A surface of small side chains and exposed backbone offers a binder few obvious handholds, so nonpolar contact and hydrogen bonding have to be fitted together closely. The target, a response regulator transcription factor from Propionibacteriaceae, presents such a site, where alanine-rich helices flank a loop bearing a tyrosine. All structures and binding changes here come from computation, and none has been observed experimentally.

Target sequence: MIRVAICDDDRLLLHGLEAALRGDPELDVVAAVTSGEAALDVEAPVDVWLMDVRLPGMTGVQVAAAMHAAGSPSKVLMMTAFDTGEVLNALEVGVGGFVYKDSNLVNIAAALKAVHAGYNVGNKVVADTLTRHLDRLAILDPERAERVAPNKVDRQLLEHVLRGGSVREMAADVRLTRSGVHKRLKKIFQRAGVVNQRALTAWLHGSGESG

Starting minibinder: SPDVELFPIFLRDGSTLYVARSKAPHLSIDLVLDHERRLRERFRISYDLPVEKFVLTEDDPDGGLIIYVILKVPAQ

Predicted structure:
């Protein structure tokens, strides 16, 4: 069983969450508290906290930061109502993710289990926030990638090309001879209309045009 | 049977996002673990390799959720 604890100053919501989570045979609700200070005083082992972002006094993000600084092994799933400002601060602290407070209880239970399994859980708000911070990273055009590498082996080779991998590493990974790798790479270049690995990389990021 | 789309996204810093995308009426841990298994098998990602793992959801206009299970493999 996964040991979970809940922190939310809304007593009605807290009791509803507690009752719903106790109905899940994989979850063991070991604490339900109404303040960040009370959460820090819980001595029972907790695997995952379900933590409201907005608490009076210590905020949920400050509580998660304090737990992290103290070396707590507990993971934290934040509950948010719609405040995107705290998402960046929580991601910097290293919380296990976010759910909306009005989420389906089945989805909240699944999110707690995913956080316990080592996942970072997010929704559209978290995805949009991550996208804005990754906007400088290269965005691979999936349609271009599929056109030049339609099968599994060619896709594996494409991955190596984009990372600057050697033909030796490619051959080992896909279990081909070096000659076989060169032959497949030549076909990939032909499908893309490019002459070399550098041009292929540029074409796949959408910055170059094939002839 | 559920259609699970598996694809990579290659980032400029040399890391790769391996994405499993599907539709479901709700999130479940079994779905998340199934999608991770599919990604690791398709892209030969060892369970011993330290990766960052993400589950992202968005509302499907047709009802339910669009679910993304993502393994981020650092530059090697």
């Amino acid at each position: 069983m996964i040991r979970v604890a809940i922190c939310d100053d809304d007593r009605l919501l807290l009791h509803g969450l507690e009752a719903a989570l106790r109905g899940d045979p994989e979850l063991d609700v070991v604490a339900a508290v109404t303040s960040g200070e009370a959460a820090l005083d819980v001595e029972a082992p907790v695997d995952v906290w379900l933590m409201d972002v907005r608490l009076p006094g210590m905020t949920g993000v400050q509580v998660a930061a304090a737990m992290h600084a103290a070396g707590s092994p507990s993971k934290v799933l934040m509950m948010t109502a719609f405040d995107t400002g705290e998402v960046l601060n929580a991601l910097e602290v290293g919380v296990g993710g976010f759910v909306y407070k009005d989420s389906n209880l089945v989805n909240i239970a699944a999110a707690l289990k995913a956080v316990h399994a080592g996942y970072n859980v997010g929704n559209k708000v978290v995805a949009d926030t991550l996208t804005r911070h990754l906007d400088r990273l290269a965005i691979l055009d999936p349609e271009r990638a599929e056109r030049v590498a339609p099968n599994k082996v060619d896709r594996q080779l494409l991955e190596h090309v984009l990372r600057g991998g050697s033909v030796r590493e490619m051959a080992a990974d896909v279990r081909l001879t070096r000659s076989g790798v060169h032959k497949r790479l030549k076909k990939i270049f032909q499908r893309a209309g490019v002459v070399n690995q550098r041009a292929l990389t540029a074409w796949l990021h959408g910055s170059g045009e094939s002839g | 049977s559920p259609d699970v789309e598996l694809f990579p996204i290659f980032l400029r810093d040399g890391s790769t996002l391996y994405v499993a995308r599907s539709k479901a009426p709700h999130l479940s841990i079994d779905l998340v673990l199934d999608h991770e298994r599919r990604l690791r098998e398709r892209f030969r990602i060892s369970y011993d390799l330290p990766v960052e793992k993400f589950v992202l959801t968005e509302d499907d206009p047709d009802g339910g959720l669009i679910i993304y299970v993502i393994l981020k493999v650092p530059a090697q």

The binder has 76 residues, and every higher-numbered residue below belongs to the target. At the outset, binder strand 3 (K53 to T57) runs along the target loop, pairing its backbone with N120, G122 and K124. Binder helix 1 brings I29 against K113 and A114, and V32 and E36 against Y119. Binder H26 and L27 meet the helix from V106 to A110, while F10 and L11 reach L140 and L137.

## Design 1: E41K

Following E41K, the complex shows essentially unchanged predicted binding. This helix 1 position makes no lasting contact with the target as either glutamate or lysine, which may explain why reversing its charge matters little. Elsewhere, binder F10 loses touch with L140. The starting sequence remains the best design so far.

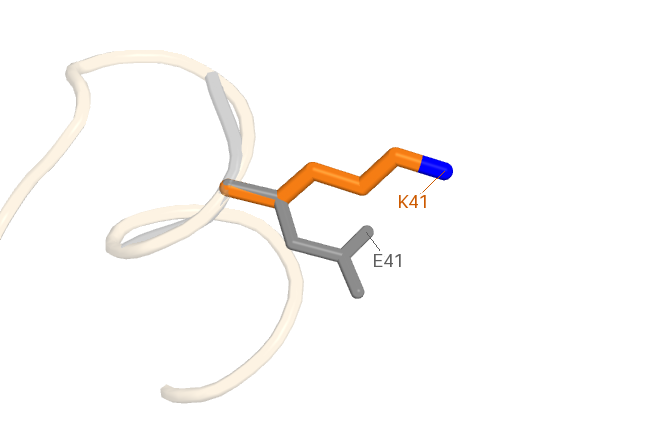
E41K, with the old side chain gray and the new one orange; target residues, blue in these close-ups, are too distant to appear. Dashes in these pictures mark polar contacts in a single prediction; only those that persist from model to model count as bonds in the text.

## Design 2: L27N and V55N

Taken as a pair, L27N and V55N appear binding-neutral in the model and are not kept. Binder N27 retains the backbone hydrogen bond to N107 and the contact with A110. N55 still lies against Y119 and pairs with N120 and G122. Main-chain bonds do not require a particular side chain, which plausibly lets both positions turn polar.

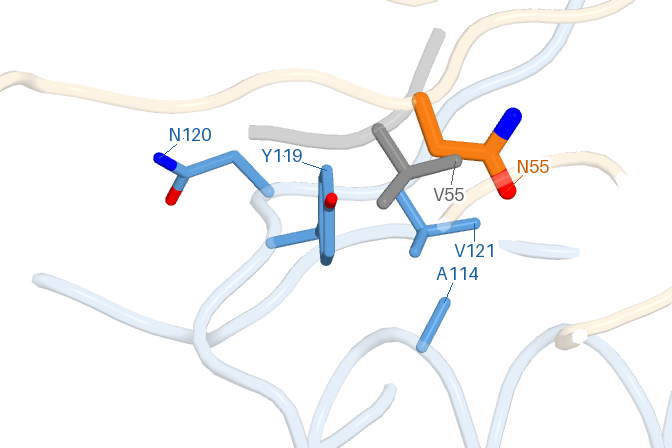
V55N with target A114, Y119, N120 and V121.

## Design 3: E41L

For the binder carrying E41L, predicted association is strongly disfavored relative to the best design so far, and the mutation is dropped. No reliable complex emerges. E41 has no steady interaction to lose, so contacts do not explain this. Since lysine is tolerated, the binder may need a charged, water-facing residue here.

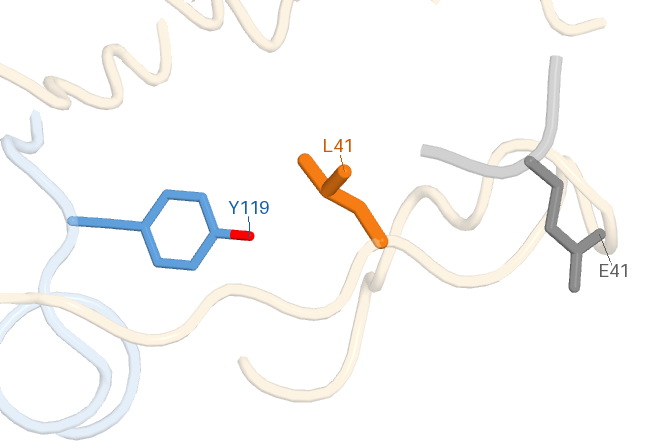
E41L, laid onto the earlier pose, with target Y119.

## Design 4: L11F

Next to the best design so far, the L11F variant is predicted to bind about equally well and is set aside. The larger ring on strand 1 keeps leucine's contact with L137 and adds A138 as the binder repositions. This edge of the site seems to accept extra bulk without rewarding it.

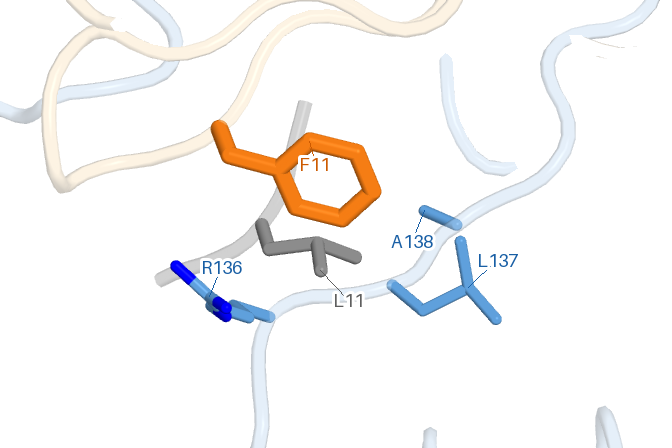
L11F with target R136, L137 and A138.

## Design 5: I29S and K53P

Following I29S and K53P, the complex shows severely impaired predicted binding, with no dependable placement, and both are discarded. Serine offers little of the nonpolar surface that I29 sets against K113 and A114. Proline lacks both the backbone NH used in strand pairing and the amine with which K53 bonds to the A117 backbone. Either change could be responsible.

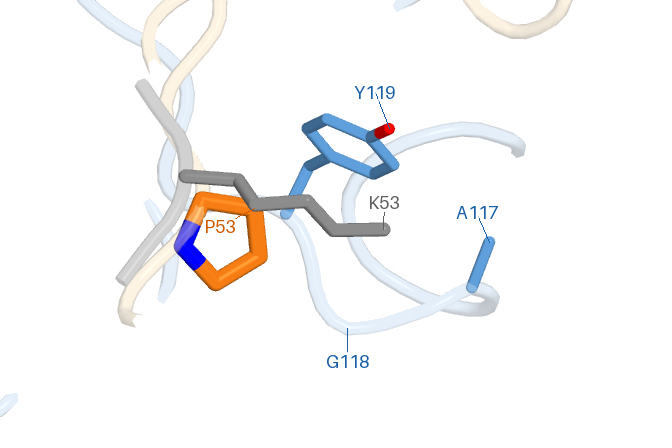
K53P with target A117, G118 and Y119.

## Design 6: L27G and T57Y

Together, L27G and T57Y appear binding-neutral in the model and are not adopted. Binder G27 only grazes N107 and A110. Y57 rests against V121 but gives up the backbone pairing of T57 with G122 and K124. In the altered arrangement, the F10–L140 contact and the K53–A117 hydrogen bond also disappear. These interactions may be dispensable, or the tyrosine may compensate.

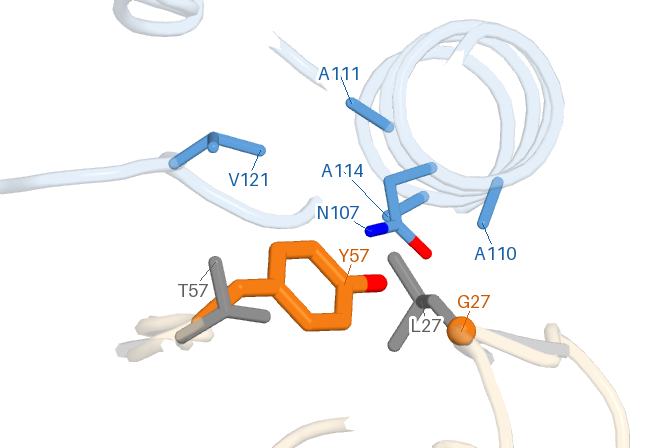
T57Y and L27G, with the old binder laid onto the new pose, near target N107, A110, A111, A114 and V121.

## Design 7: Y18N and K53E

For the binder carrying Y18N and K53E, predicted association is heavily disfavored, and neither is retained. The model cannot place it with confidence. Binder Y18, on strand 2, has no regular target contact, though it could support the fold. K53 lies along G118 and Y119 and bonds to the A117 backbone, whose carbonyl would suit a carboxylate poorly. The two effects cannot be separated.

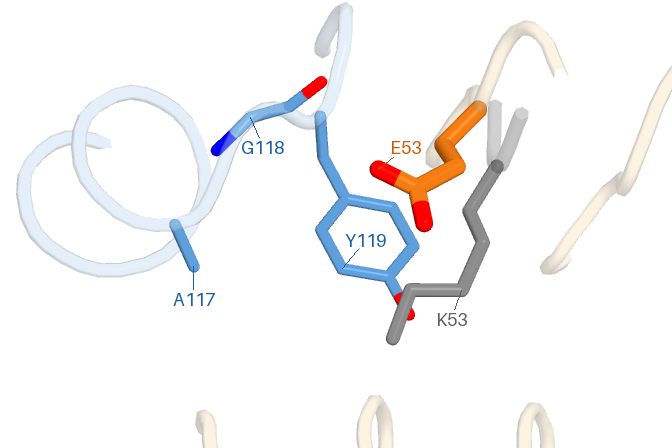
K53E with target A117, G118 and Y119.

## Design 8: E36K and E41D

Next to the best design so far, the E36K and E41D variant is predicted to bind worse and is rejected. Binder E36 lies against Y119 and hydrogen-bonds to it, whereas K36 hardly reaches the ring and cannot accept a bond from its hydroxyl. D41 stays charged and clear of the target. Position 36 is the likelier cause, though it is not tested alone.

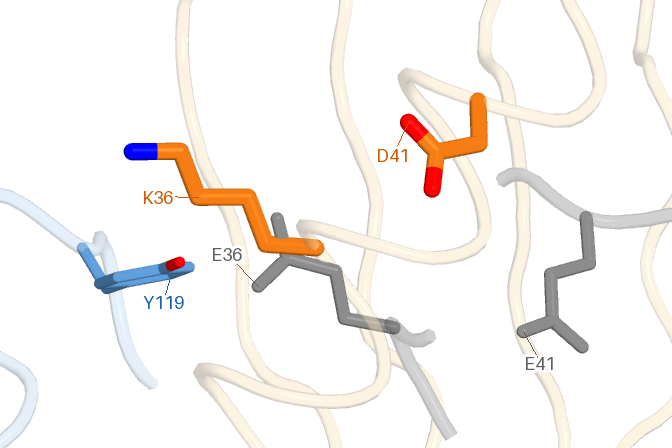
E36K and E41D with target Y119.

## Design 9: L33F and K53A

Following L33F and K53A, the complex shows greatly impaired predicted binding, and the pair is dropped. No trustworthy arrangement is found. Alanine can still pair through its backbone but lacks lysine's reach along A117 to Y119. Binder L33 only brushes Y119, and a phenyl ring might crowd that spot. K53 is again implicated, again alongside another mutation.

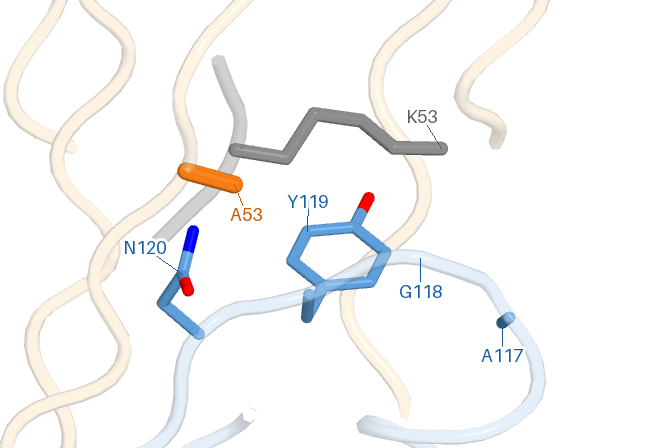
K53A, laid onto the earlier pose, with target A117, G118, Y119 and N120.

## Design 10: F10S and I29F

In combination, F10S and I29F appear binding-neutral in the model and are not carried forward. Binder S10 loses L140, while F29 covers K113 and A114 and extends to A117. As the binder resettles, L27 moves against N107 and E36 no longer leans on the Y119 ring. Position 29 can hold an aromatic group, although gains and losses may cancel.

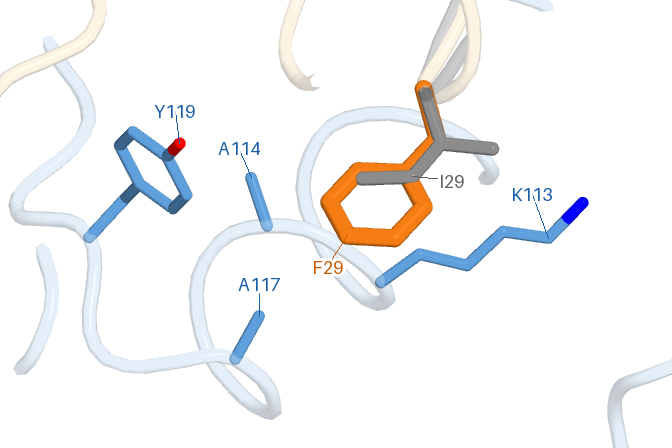
I29F, with the old binder laid onto the new pose, near target K113, A114, A117 and Y119.

## Design 11: T57W and V69W

For the binder carrying T57W and V69W, predicted association is on par with the best design so far, which stays in place. W57 preserves the pairing with G122 and K124 and spreads over V99 and V121 to N123. On strand 4, W69 loses valine's contact with Y119. The binder moves, bringing L27 against N107 and E58 against K124, but the broader coverage yields no net benefit.

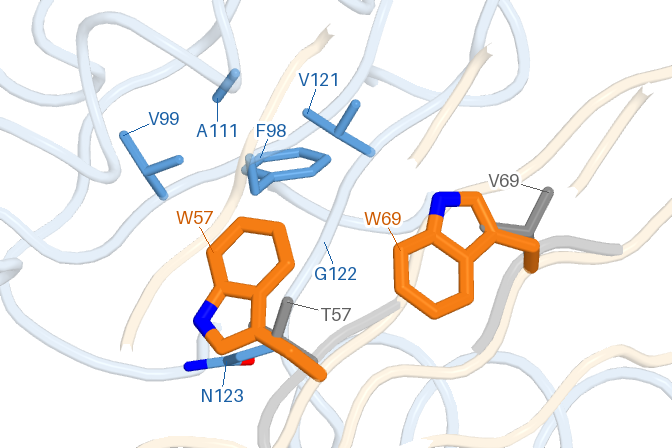
T57W and V69W, with the old binder laid onto the new pose, near target F98, V99, A111, V121, G122 and N123.

## Design 12: L27P and F54L

Next to the best design so far, the L27P and F54L variant is predicted to bind far worse and is discarded. Its position on the target is unresolved. Proline constrains the binder loop that bonds to N107, while leucine removes the ring lying against N120. Position 27 accepts asparagine and glycine in other pairs, so proline's rigidity or the loss of F54 seems a likelier cause than the loss of L27.

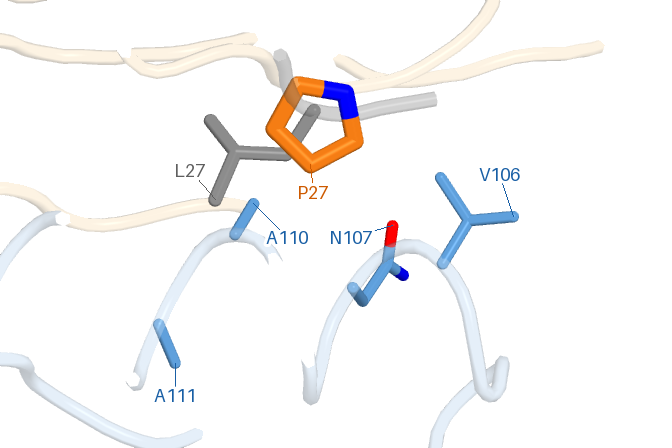
L27P with target V106, N107, A110 and A111.

## Design 13: E36N and E41P

Following E36N and E41P, the complex shows sharply impaired predicted binding, without a credible docked structure, and both are rejected. Asparagine is shorter than E36 and may miss Y119. Proline at 41 removes a charge and could distort helix 1. Neither can be singled out.

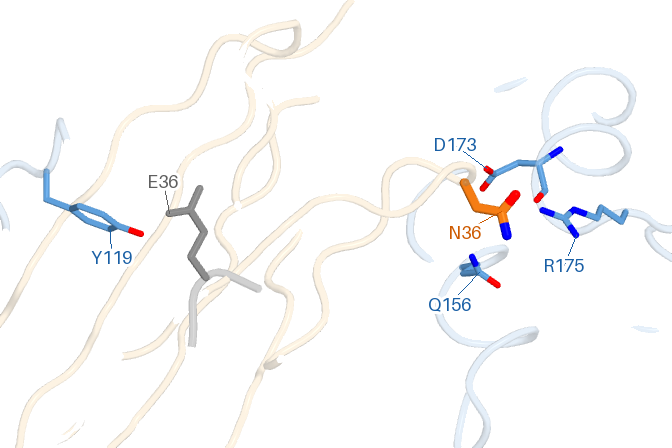
E36N, laid onto the earlier pose, with target Y119, Q156, D173 and R175.

## Design 14: I29L and E41M

Taken together, I29L and E41M appear to disfavor binding strongly in the model and are not kept. No convincing complex forms. Leucine reshapes the group facing K113 and A114, but that position accommodates phenylalanine in design 10. Methionine at 41 echoes the nonpolar change in E41L, making it the stronger suspect.

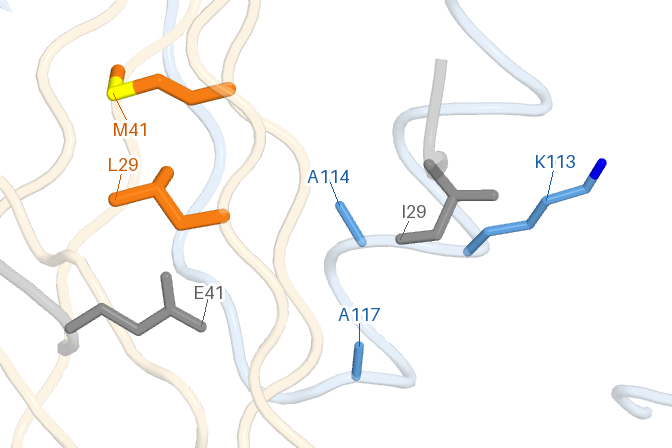
I29L and E41M, laid onto the earlier pose, with target K113, A114 and A117.

## Design 15: R21H

For the binder carrying R21H, predicted association is favored, and it becomes the best design so far. Neither residue at this strand 2 position holds a contact with the target, so the effect is presumably indirect. The binder settles differently, with F10 now lying along I139 to P142 and pairing its backbone with I139. Why histidine encourages this is unclear.

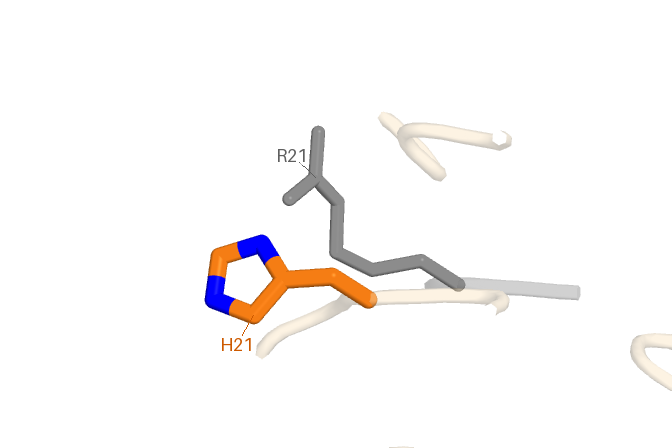
R21H, with no target residue near enough to draw.

## Design 16: E5D and F10R

Next to the R21H design, the variant adding E5D and F10R is predicted to bind better, and both are carried forward. Binder position 5 stays off the target. R10 keeps the backbone bond and contact with I139 but releases L140, D141 and P142. With the accompanying movement, binder L11 gains A138 and R12 gains L137. Strand 1 may fit better this way, but neither mutation can take sole credit.

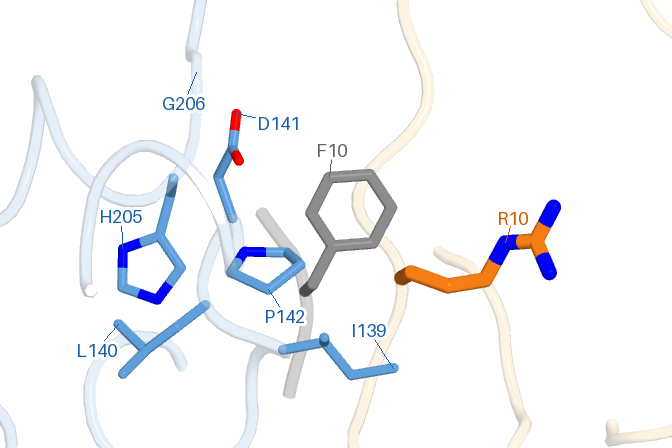
F10R with target I139, L140, D141, P142, H205 and G206.

## Design 17: L56Q and Y68L

Following L56Q and Y68L, the complex shows improved predicted binding over design 16, and both are kept. Binder Q56 retains leucine's contacts with G122 and A127, adds V126, and hydrogen-bonds to the N123 backbone. Glutamine plausibly suits this loop-to-helix junction by combining a nonpolar stem with a polar tip. L68 lightly touches L130, where tyrosine had no stable contact.

The binder also moves, so that F54 reaches N123 and V126 and I9 meets H133. R10 loses its backbone bond to I139, and L11 leaves L137 and A138. The predicted gain belongs to the pair.

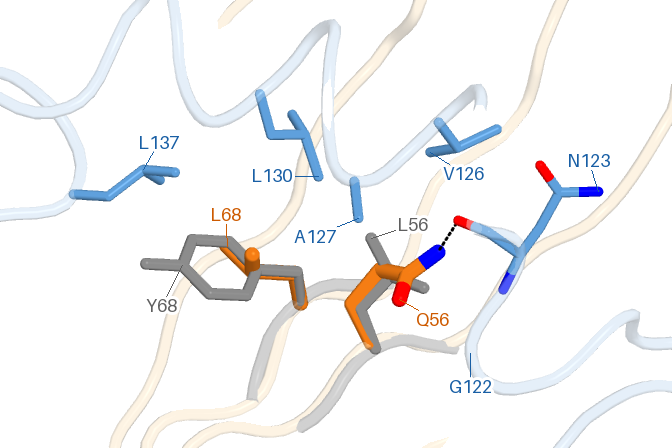
L56Q and Y68L, with the old binder laid onto the new pose, near target G122, N123, V126, A127, L130 and L137.

## The resulting binder

The best design overall carries E5D, F10R, R21H, L56Q and Y68L. It is predicted to bind far better than the start, through a confidently modelled interface.

Final sequence: SPDVDLFPIRLRDGSTLYVAHSKAPHLSIDLVLDHERRLRERFRISYDLPVEKFVQTEDDPDGGLIILVILKVPAQ

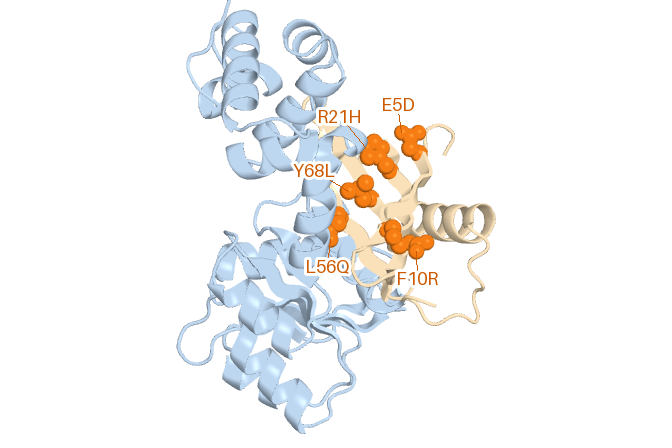
The final complex, with the target pale blue, the binder pale orange and side chains that differ from the start as orange spheres.

## What the target wants

The predictions favor a binder strand paired with target N120 and G122 through positions 53 and 55. Around it, they favor lysine at 53 along A117 to Y119, an aromatic ring at 54, and glutamine at 56 to reach the N123 backbone, the last tested only with leucine at 68. On helix 1, they favor V32 and a hydrogen-bond acceptor, E36, against Y119, and a sizeable nonpolar group at 29 over K113 and A114. Binder H26 and the backbone of L27 hold the V106–N107 edge, while nonpolar I70 and I9 cover L130 and H133.

Extra bulk at binder positions 11, 29 or 57 brings no predicted gain in these designs. Replacing K53 or E36, or introducing proline at 27, 41 or 53, is disfavored, though all that evidence comes from paired mutations. Positions off the interface also matter, since the predictions favor histidine at 21 and a charged residue at 41, where nonpolar side chains are best avoided.